Nanobody design against a Eubacteriales (2Fe-2S) ferredoxin domain-containing protein

Target sequence: MKCGVRFCGGCNPRFDRGKALREIERDVNNMDFTHAVEGETYDRLLVIGGCANCCASYDHFDVKGKIYKLWDYSQIDDLKKELNKD

Starting nanobody sequence: QLQLQESGPGLVKPSETLSLTCTVSGGSISNGSYAWGWIRQPPGKGLEWIGHIYSSGSTYYNPSLENRVTISVDTSKNQFSLKLSSVTAADTAVYYCARLLAILVRWDPDDDIYRGQGTLVTVSS

Structure prediction before any mutation:
């Protein structure tokens, strides 16, 4: 299962987004995380932002399933649970 | 114990604005783990996600409705609201307010939610 990853640059992040992604990759089974590229198709999309108000557009990515938005370190456990349901 | 209670008019005339309020008790609307949303079920049909809002004021709307829908939040009253403009008979439905995981961009029927009991809104002359 393939998850595209996109970093939203519209806000200054309040947490280490690279560390968050590494933690998610370590704890989520049966899923490959790659930087999202237009024209590629993904089973899931993860948008990692710096705040709730900032999100780059995701409308131009081809995503078969759900799209998730993460902007706070405290959300990582909920996200891991959702992704591991797959 | 968390409770969500819908309130507003049950009858709305065509072309007017449907307006509902959800009052949250037993929990805080400012809880960062959650977003607050509206879903509806037209008679004999499945659940339709309308949209949701975060305590920050950020929103996500169903693209099929986004030009007619406004969701607002009042954290001081622990409430959020729905306005749906230019209603027709097709907007007749049971409307539910709901608590969603904050990380969800869109809701679908497979996602877990905590919802109110719902309120029927009829669009009729």
């Amino acid at each position: 299962m393939k998850c595209g990853v996109r970093f939203c640059g519209g806000c200054n992040p309040r947490f280490d987004r690279g560390k968050a992604l590494r933690e998610i990759e370590r704890d989520v089974n049966n899923m490959d995380f790659t930087h999202a590229v237009e024209g590629e198709t993904y089973d899931r999309l993860l948008v990692i932002g710096g705040c709730a108000n900032c999100c780059a557009s995701y409308d131009h990515f081809d995503v078969k399933g759900k799209i998730y938005k993460l902007w706070d370190y405290s959300q990582i456990d909920d996200l891991k649970k959702e992704l591991n349901k797959d | 114990q968390l409770q969500l209670q819908e309130s507003g008019p049950g009858l709305v005339k065509p072309s007017e604005t449907l307006s509902l309020t959800c009052t949250v008790s037993g929990g805080s609307i400012s809880n960062g783990s959650y977003a607050w949303g509206w879903i509806r079920q037209p008679p004999g049909k499945g659940l339709e996600w309308i949209g949701h809002i975060y305590s920050s004021g950020s929103t996500y709307y169903n693209p099929s409705l986004e030009n007619r829908v406004t969701i607002s939040v009042d954290t001081s009253k622990n409430q959020f609201s729905l306005k749906l403009s230019s209603v027709t008979a097709a907007d007749t439905a049971v409307y539910y307010c709901a608590r969603l995981l904050a990380i969800l961009v869109r809701w679908d029927p497979d996602d877990d939610i905590y919802r109110g009991q719902g309120t029927l809104v009829t669009v009729s002359s």

The site on this ferredoxin domain-containing protein centres on a strand, Ile67 to Lys69. Around it lie the target's loop residues Ala52, Asn53, Lys66, Trp71 and Asp72, and its helical residues Tyr58, Ser74, Gln75, Asp78, Leu79 and Glu82. Numbering runs sequentially along each chain and follows no antibody scheme.

The nanobody's CDR3 pairs with that strand: Ile103 and Val105 form backbone hydrogen bonds with target Lys69 and Ile67, while their side chains pack against the strand and nearby helices. Binder Asp111 and Asp112 form salt bridges with target Lys66 and Lys85. From CDR2, Tyr54 rests on target Trp71, and Ser58 and Tyr60 hydrogen-bond to target Asn53 and Lys69.

All structures and binding effects described here are computed predictions, with no laboratory measurement behind them. Each variant is made from, and compared with, the best design so far, called the parent.

Here's my read on Tyr60→Arg + Ile103→Trp + Val105→Tyr: probably a large loss in predicted affinity. The variant has no reliable docked position. Arginine puts a positive charge where Tyr60 bonded to target Lys69, and the two aromatic rings may crowd the strand pairing, but these effects cannot be separated.

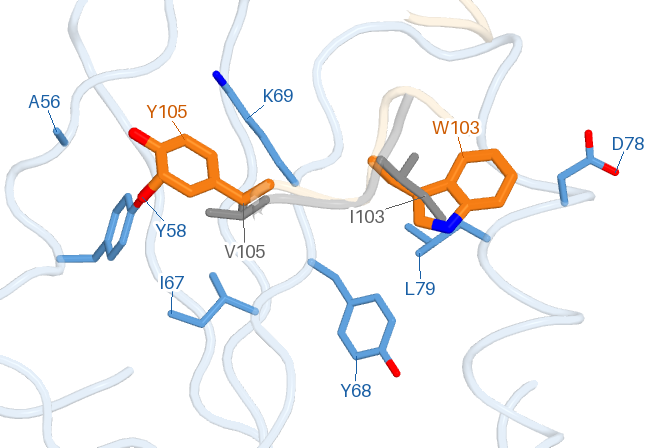
Ile103→Trp and Val105→Tyr, with old side chains in gray, new ones in orange, and target residues including Tyr58, Tyr68 and Leu79 in blue. The close-ups each come from a single predicted structure, whose polar contacts are dashed; a bond that most other predictions lack is treated as absent in the text.

Consider Leu101→Phe + Ala102→Trp, which is predicted to worsen binding sharply. In the parent, these CDR3 residues lie against target Glu82 and Trp71 respectively. With both enlarged, no convincing complex forms, which suggests limited room under this stretch of the loop.

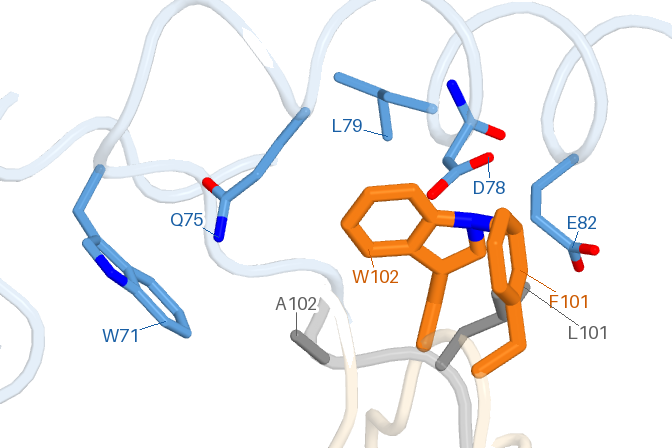
Leu101→Phe and Ala102→Trp overlaid on the parent's pose, near target Trp71, Gln75 and Glu82.

The Ser33→Val + Arg106→Leu + Asp112→Asn variant's modelled binding falls far below the parent's. In the parent, CDR1 Ser33 only grazes target Asp78, Arg106 has no lasting partner, and Asp112 pairs with target Lys85. Removing that charge may contribute, but such peripheral contacts do not explain why the variant fails to settle on the site.

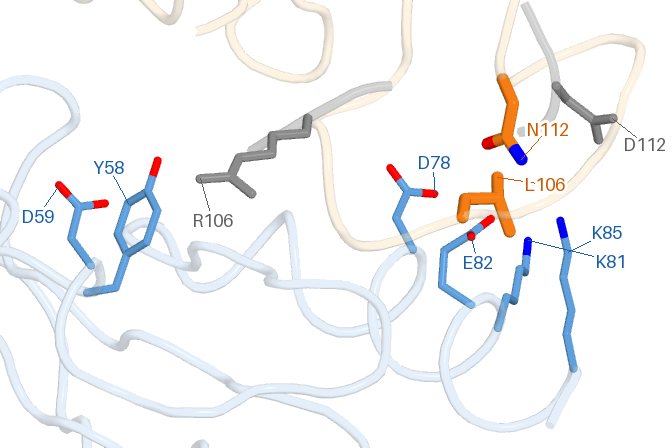
Arg106→Leu and Asp112→Asn overlaid on the parent's pose, near target Tyr58, Asp59 and Lys85.

With Ser56→Glu + Arg106→Asp + Trp107→Phe in place, predicted binding is about the same as the parent's. Binder position 56 still brushes target Ala52, and 107 still has no steady partner. Asp106 now meets target Ile67 and binder Ser33 gains a hydrogen bond to target Asp78, but binder Asp111 loses its salt bridge to target Lys66. The changes may cancel out, and the starting design remains the parent.

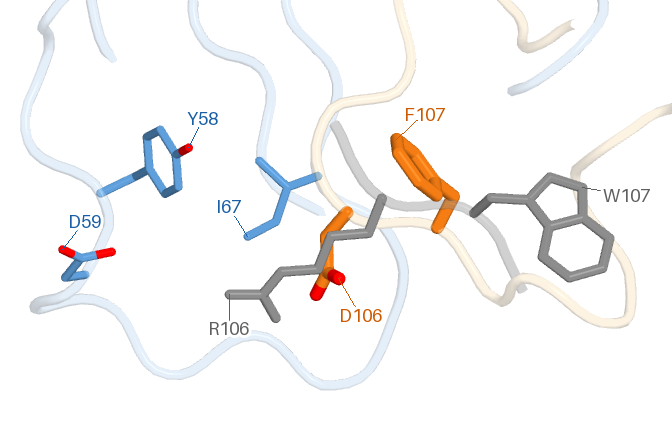
Arg106→Asp and Trp107→Phe with target Tyr58, Asp59 and Ile67.

When introduced into this binder, Ile103→Asp + Val105→Met + Asp111→Gln severely impairs predicted binding. No dependable pose emerges. Ile103 normally sits among target Tyr68, Gln75, Asp78, Leu79 and Glu82, so aspartate probably gives up hydrophobic packing while facing like charges. Disturbing Val105 at the strand and removing the charge that pairs with target Lys66 could add to the cost.

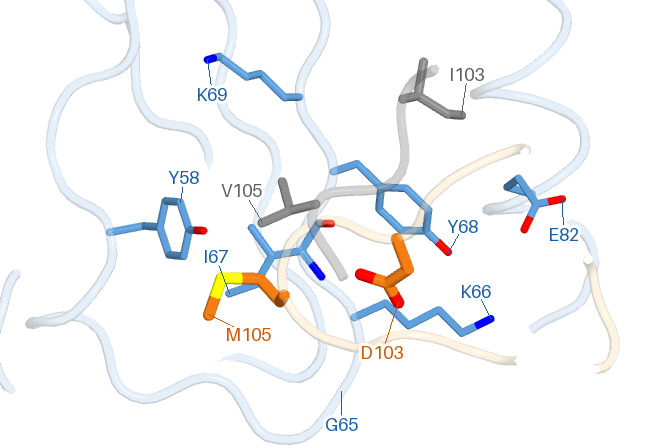
Ile103→Asp and Val105→Met overlaid on the parent's pose, near target Tyr58, Ile67, Tyr68 and Glu82.

My read on Ser58→Tyr + Ile103→Glu is a steep drop in computed affinity. The nanobody finds no clear placement. Glutamate is longer than aspartate but likely meets the same repulsion from target Asp78 and Glu82. In CDR2, tyrosine may also be too large to keep the serine's hydrogen bond to target Asn53.

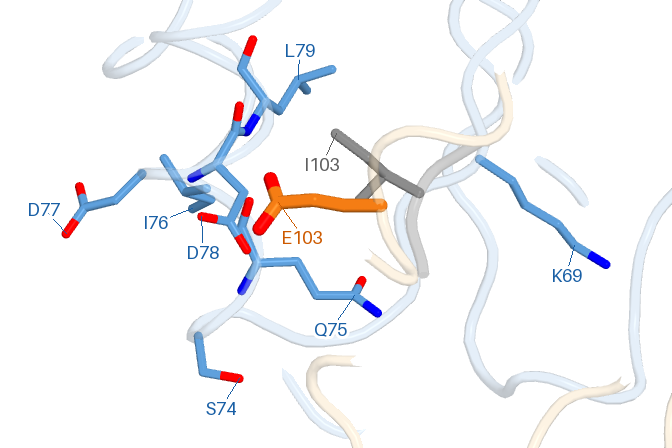
Ile103→Glu overlaid on the parent's pose, near target Gln75, Asp78 and Leu79.

Consider Asn31→Ser + Gly32→Ile + Arg106→Glu, which is expected to improve binding. In CDR1, Gly32 hardly reached target Gln75, whereas Ile32 packs against target Trp71 and Asp72 and makes a backbone hydrogen bond to Gln75. Binder position 31 stays out of steady contact. In CDR3, Glu106 skims target Lys66 and Asp108 gains a salt bridge to it, though Val105 loses its backbone bond to target Ile67. Hydrophobic cover for the tryptophan is a plausible source of the gain, but no mutation is tested alone. All three carry forward into the new parent.

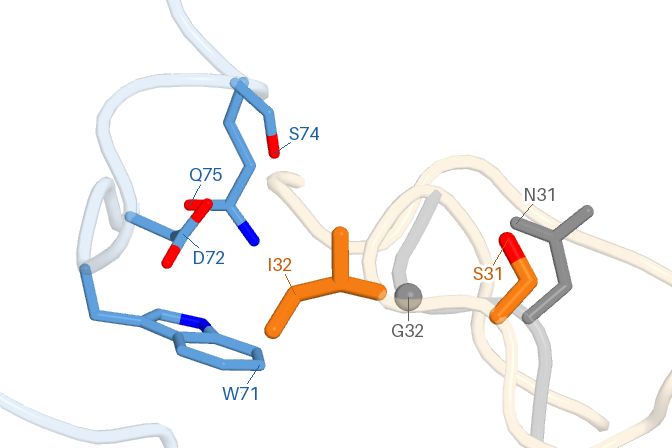
Gly32→Ile and Asn31→Ser with target Trp71, Asp72, Ser74 and Gln75.

The Ile32→Tyr + Ile103→Glu variant badly underperforms the parent in predicted binding. It has no well-defined docking. An acid again replaces the isoleucine beside target Asp78 and Glu82, which could be enough by itself, so this says little about whether tyrosine fits against target Trp71.

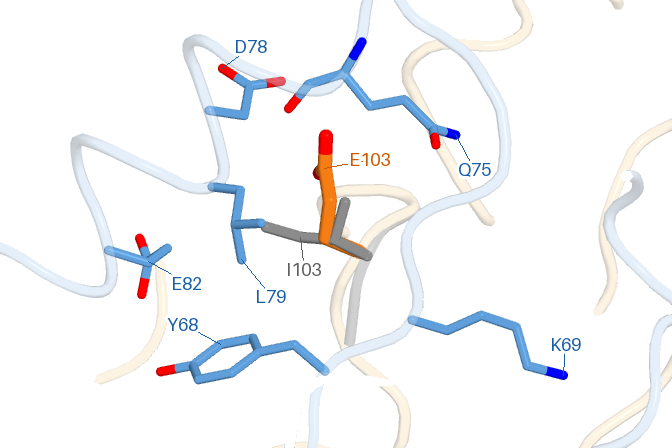
Ile103→Glu overlaid on the parent's pose, among target Tyr68, Asp78, Leu79 and Glu82.

With Leu101→Tyr + Asp112→Trp in place, modelled binding is far weaker than the parent's. Leu101 lay against target Asp78 and Glu82, and Asp112 paired with target Lys85; the variant's placement is too uncertain to assign new contacts. A ring at 101 may fit poorly against the helix, though it again comes with another bulky mutation.

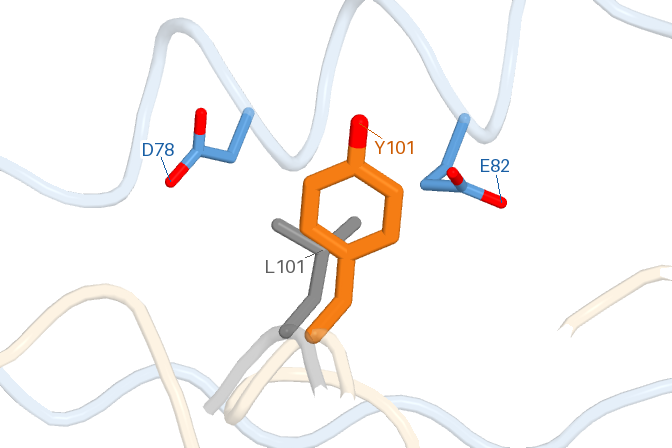
Leu101→Tyr with target Asp78 and Glu82.

Introducing Leu104→Lys + Val105→Leu greatly impairs predicted binding. Lys104 keeps the contact with target Tyr68 and gains a salt bridge to Glu82, but sits close to the target's positive Lys66. Leu105 keeps target Tyr58 and Ile67, adds Lys69 and restores the backbone bond to Ile67, while binder Asp112 loses its salt bridge. Charge repulsion may outweigh the additions, although the contacts do not fully account for so large a drop.

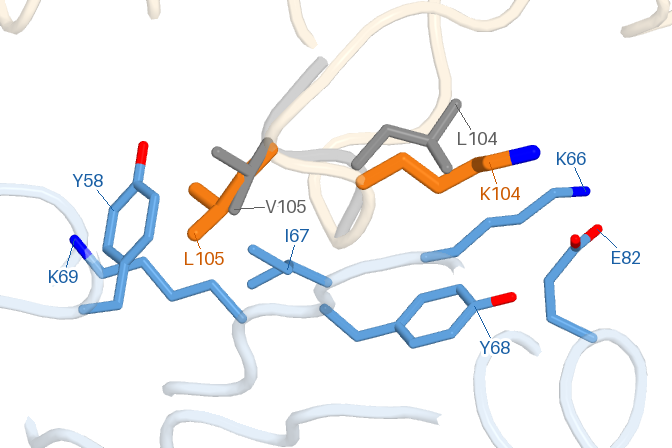
Leu104→Lys and Val105→Leu with target Tyr58, Lys66, Ile67, Tyr68 and Glu82.

Here's my read on Tyr54→Gln + Asp111→Trp: probably a major loss in modelled affinity. Gln54 scarcely reaches target Trp71, on which the tyrosine rested, and Trp111 lies against target Lys66 without the former salt bridge. Binder Val105 regains its backbone bond, while Asp112 parts from target Lys85. The lost aromatic packing and charge pairing are the likely costs.

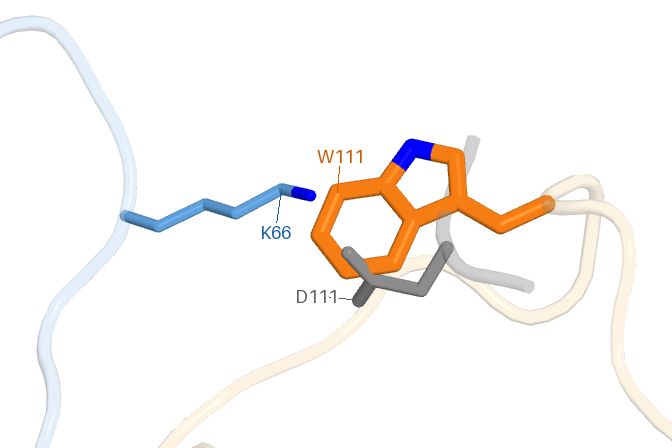
Asp111→Trp beside target Lys66, with the parent overlaid on the variant's pose.

Consider Val105→Tyr + Glu106→Gln, which tends to worsen binding in the predictions. Tyr105 reaches further than valine, adding target Val47, Tyr68 and Lys69 and the backbone bond to Ile67, while Gln106 loses its light touch on target Lys66. Elsewhere, binder Ile103 comes off target Tyr68, and binder Asp108 and Asp112 lose their salt bridges. The ring may win its contacts at the expense of the rest of CDR3.

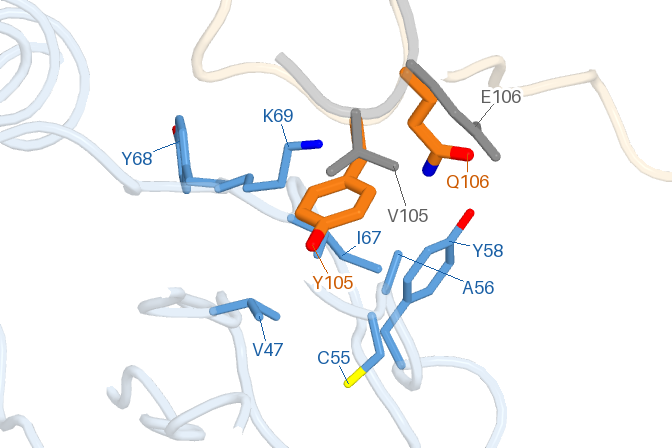
Val105→Tyr and Glu106→Gln with target Val47, Tyr58, Ile67, Tyr68 and Lys69.

The Ile32→Gly + Thr59→Ala variant's computed binding trails the parent's by a wide margin. No trustworthy complex appears. Glycine removes the side chain lying on target Trp71 and Asp72, yet the starting design docks with glycine there. Thr59 has no steady target contact, so any part it plays may be indirect, perhaps in supporting CDR2.

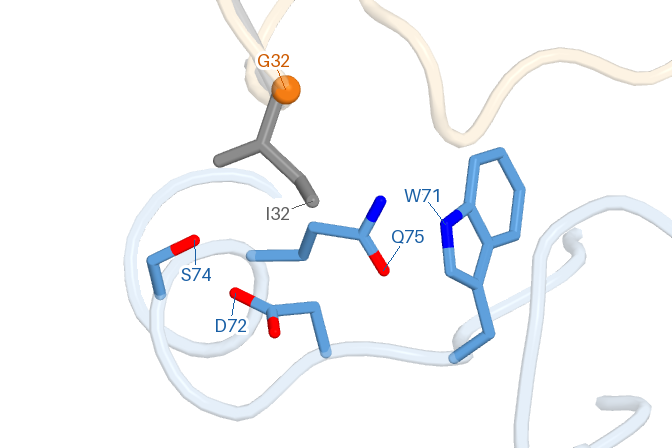
Ile32→Gly with target Trp71, Asp72, Ser74 and Gln75.

With Ile32→Val + Ala102→Tyr in place, binding is expected to be much weaker than the parent's. The variant lacks a settled pose. Valine only trims the side chain on target Trp71, whereas tyrosine adds a whole ring where alanine just reached target Trp71 and Gln75. Crowding at 102 seems the likelier cause, in keeping with the earlier tryptophan variant.

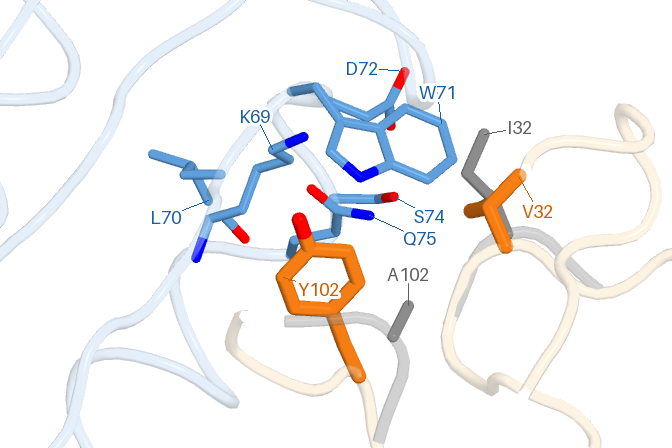
Ile32→Val and Ala102→Tyr overlaid on the parent's pose, near target Trp71, Asp72 and Gln75.

When introduced into this binder, Ile32→Gly + Glu106→Lys impairs predicted binding. Gly32 keeps the backbone hydrogen bond to target Gln75 but loses the packing on Trp71 and Asp72, which supports a role for the isoleucine side chain. Lys106 makes no lasting contact, and reversing the charge near target Lys66 may also count against it.

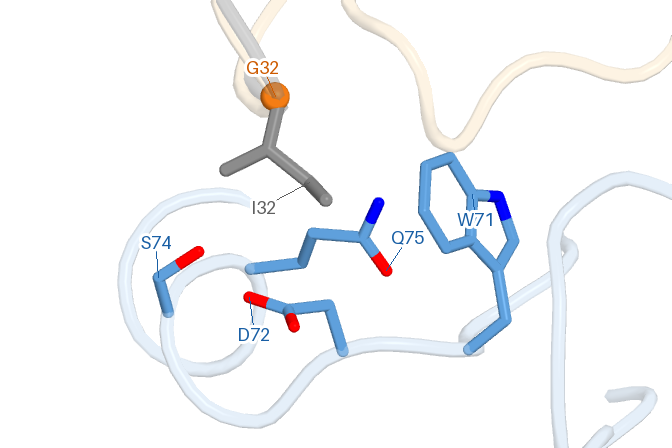
Ile32→Gly beside target Trp71, Asp72 and Gln75.

My read on Ser33→Met + Ile103→Glu is a large loss in predicted affinity. As with every acid tried at 103, the nanobody cannot be placed with confidence, probably because a carboxylate suits neither target Leu79 nor its acidic neighbours. Any effect of methionine, replacing a serine that grazed target Asp78, is masked.

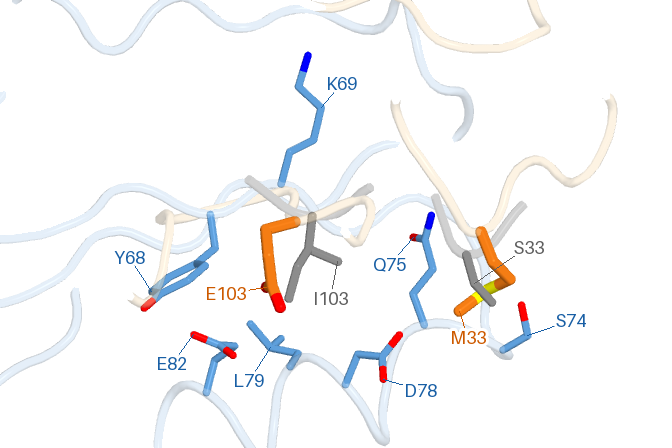
Ile103→Glu and Ser33→Met overlaid on the parent's pose, near target Tyr68, Asp78, Leu79 and Glu82.

Consider Ser58→Gly + Leu100→Gly, which is predicted to improve binding. Binder Ser58 only brushed target Ala52 and Asn53 in the parent, whereas Gly58 makes a backbone hydrogen bond to Asn53. CDR3 position 100 has no steady target contact before or after. Binder Val105 recovers its backbone bond to target Ile67, and Asp112 loses its salt bridge to target Lys85. The glycines may let the loops settle more closely, though neither can be credited alone. Both carry forward into the new parent.

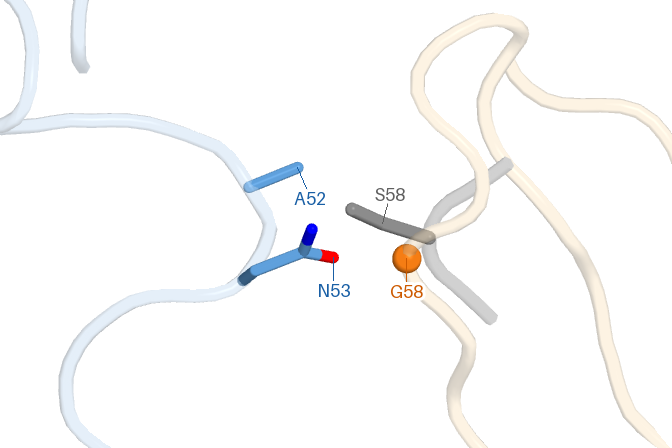
Ser58→Gly with target Ala52 and Asn53.

The Ile32→Gly + Tyr60→Glu variant's modelled binding falls far short of the parent's. Tyr60 packed against target Tyr58 and Lys69 and hydrogen-bonded to the lysine, while Glu60 offers only a salt bridge to it. Gly32 retains just a faint contact with target Gln75, and binder Asp108 loses its bridge to target Lys66. The new charge pair apparently cannot repay these losses.

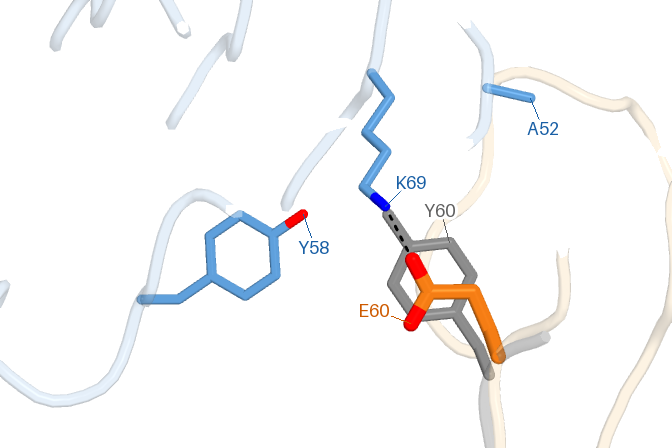
Tyr60→Glu with target Ala52, Tyr58 and Lys69.

With Ser33→Ala + Leu101→Asn in place, predicted binding is far weaker than the parent's. No reliable pose is found. Alanine removes a hydroxyl near target Asp78, and the polar asparagine may not reproduce leucine's packing along target Asp78 and Glu82. Together with the aromatic variants, this hints that 101 prefers a medium aliphatic side chain.

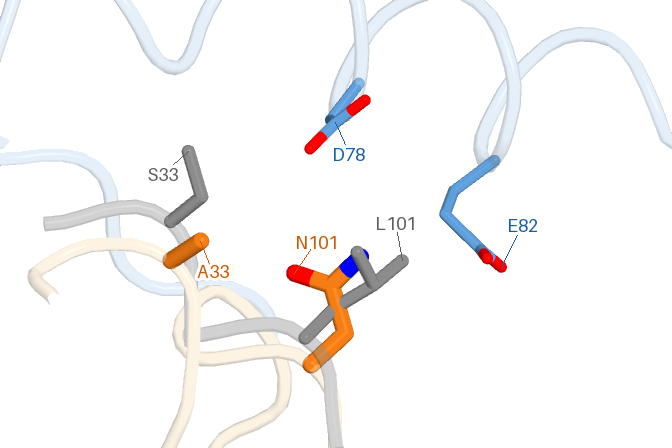
Leu101→Asn and Ser33→Ala with target Asp78 and Glu82.

The best design overall carries Asn31→Ser + Gly32→Ile + Ser58→Gly + Leu100→Gly + Arg106→Glu. It is predicted to bind far better than the starting nanobody, with moderate confidence in the modelled interface.

Final sequence: QLQLQESGPGLVKPSETLSLTCTVSGGSISSISYAWGWIRQPPGKGLEWIGHIYSSGGTYYNPSLENRVTISVDTSKNQFSLKLSSVTAADTAVYYCARGLAILVEWDPDDDIYRGQGTLVTVSS

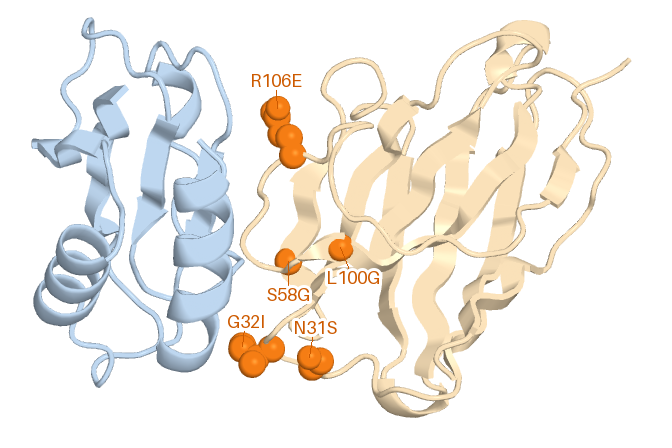
The whole final complex, with the target in pale blue, the binder in pale orange and side chains that differ from the start as orange spheres.

The predictions favor a binder whose CDR3 pairs its backbone with target Ile67 and Lys69 and presents aliphatic side chains around that strand. Ile103 is central, sitting between target Tyr68 and the helix bearing Leu79. It is flanked by leucines at 101 and 104, a small alanine at 102 and a compact valine at 105. The other loops appear to need hydrophobic or aromatic side chains, with Ile32 and Tyr54 covering target Trp71, and Tyr60 lying against target Tyr58 and Lys69. Glycines at binder positions 58 and 100 are favored as a pair. Acids at 106, 108 and 111 seem to suit target Lys66, while the salt bridge to target Lys85 looks dispensable.

The predictions disfavor variants with an acid at binder position 103, aromatic rings at 101 to 103 or at 105, lysine near target Lys66, or polar replacements for Tyr54, Tyr60 and Leu101. Every return to glycine at 32 also fares worse. These preferences are inferred from mutations made in combination, and an added contact deserves weight only after checking what the rest of the interface gives up for it.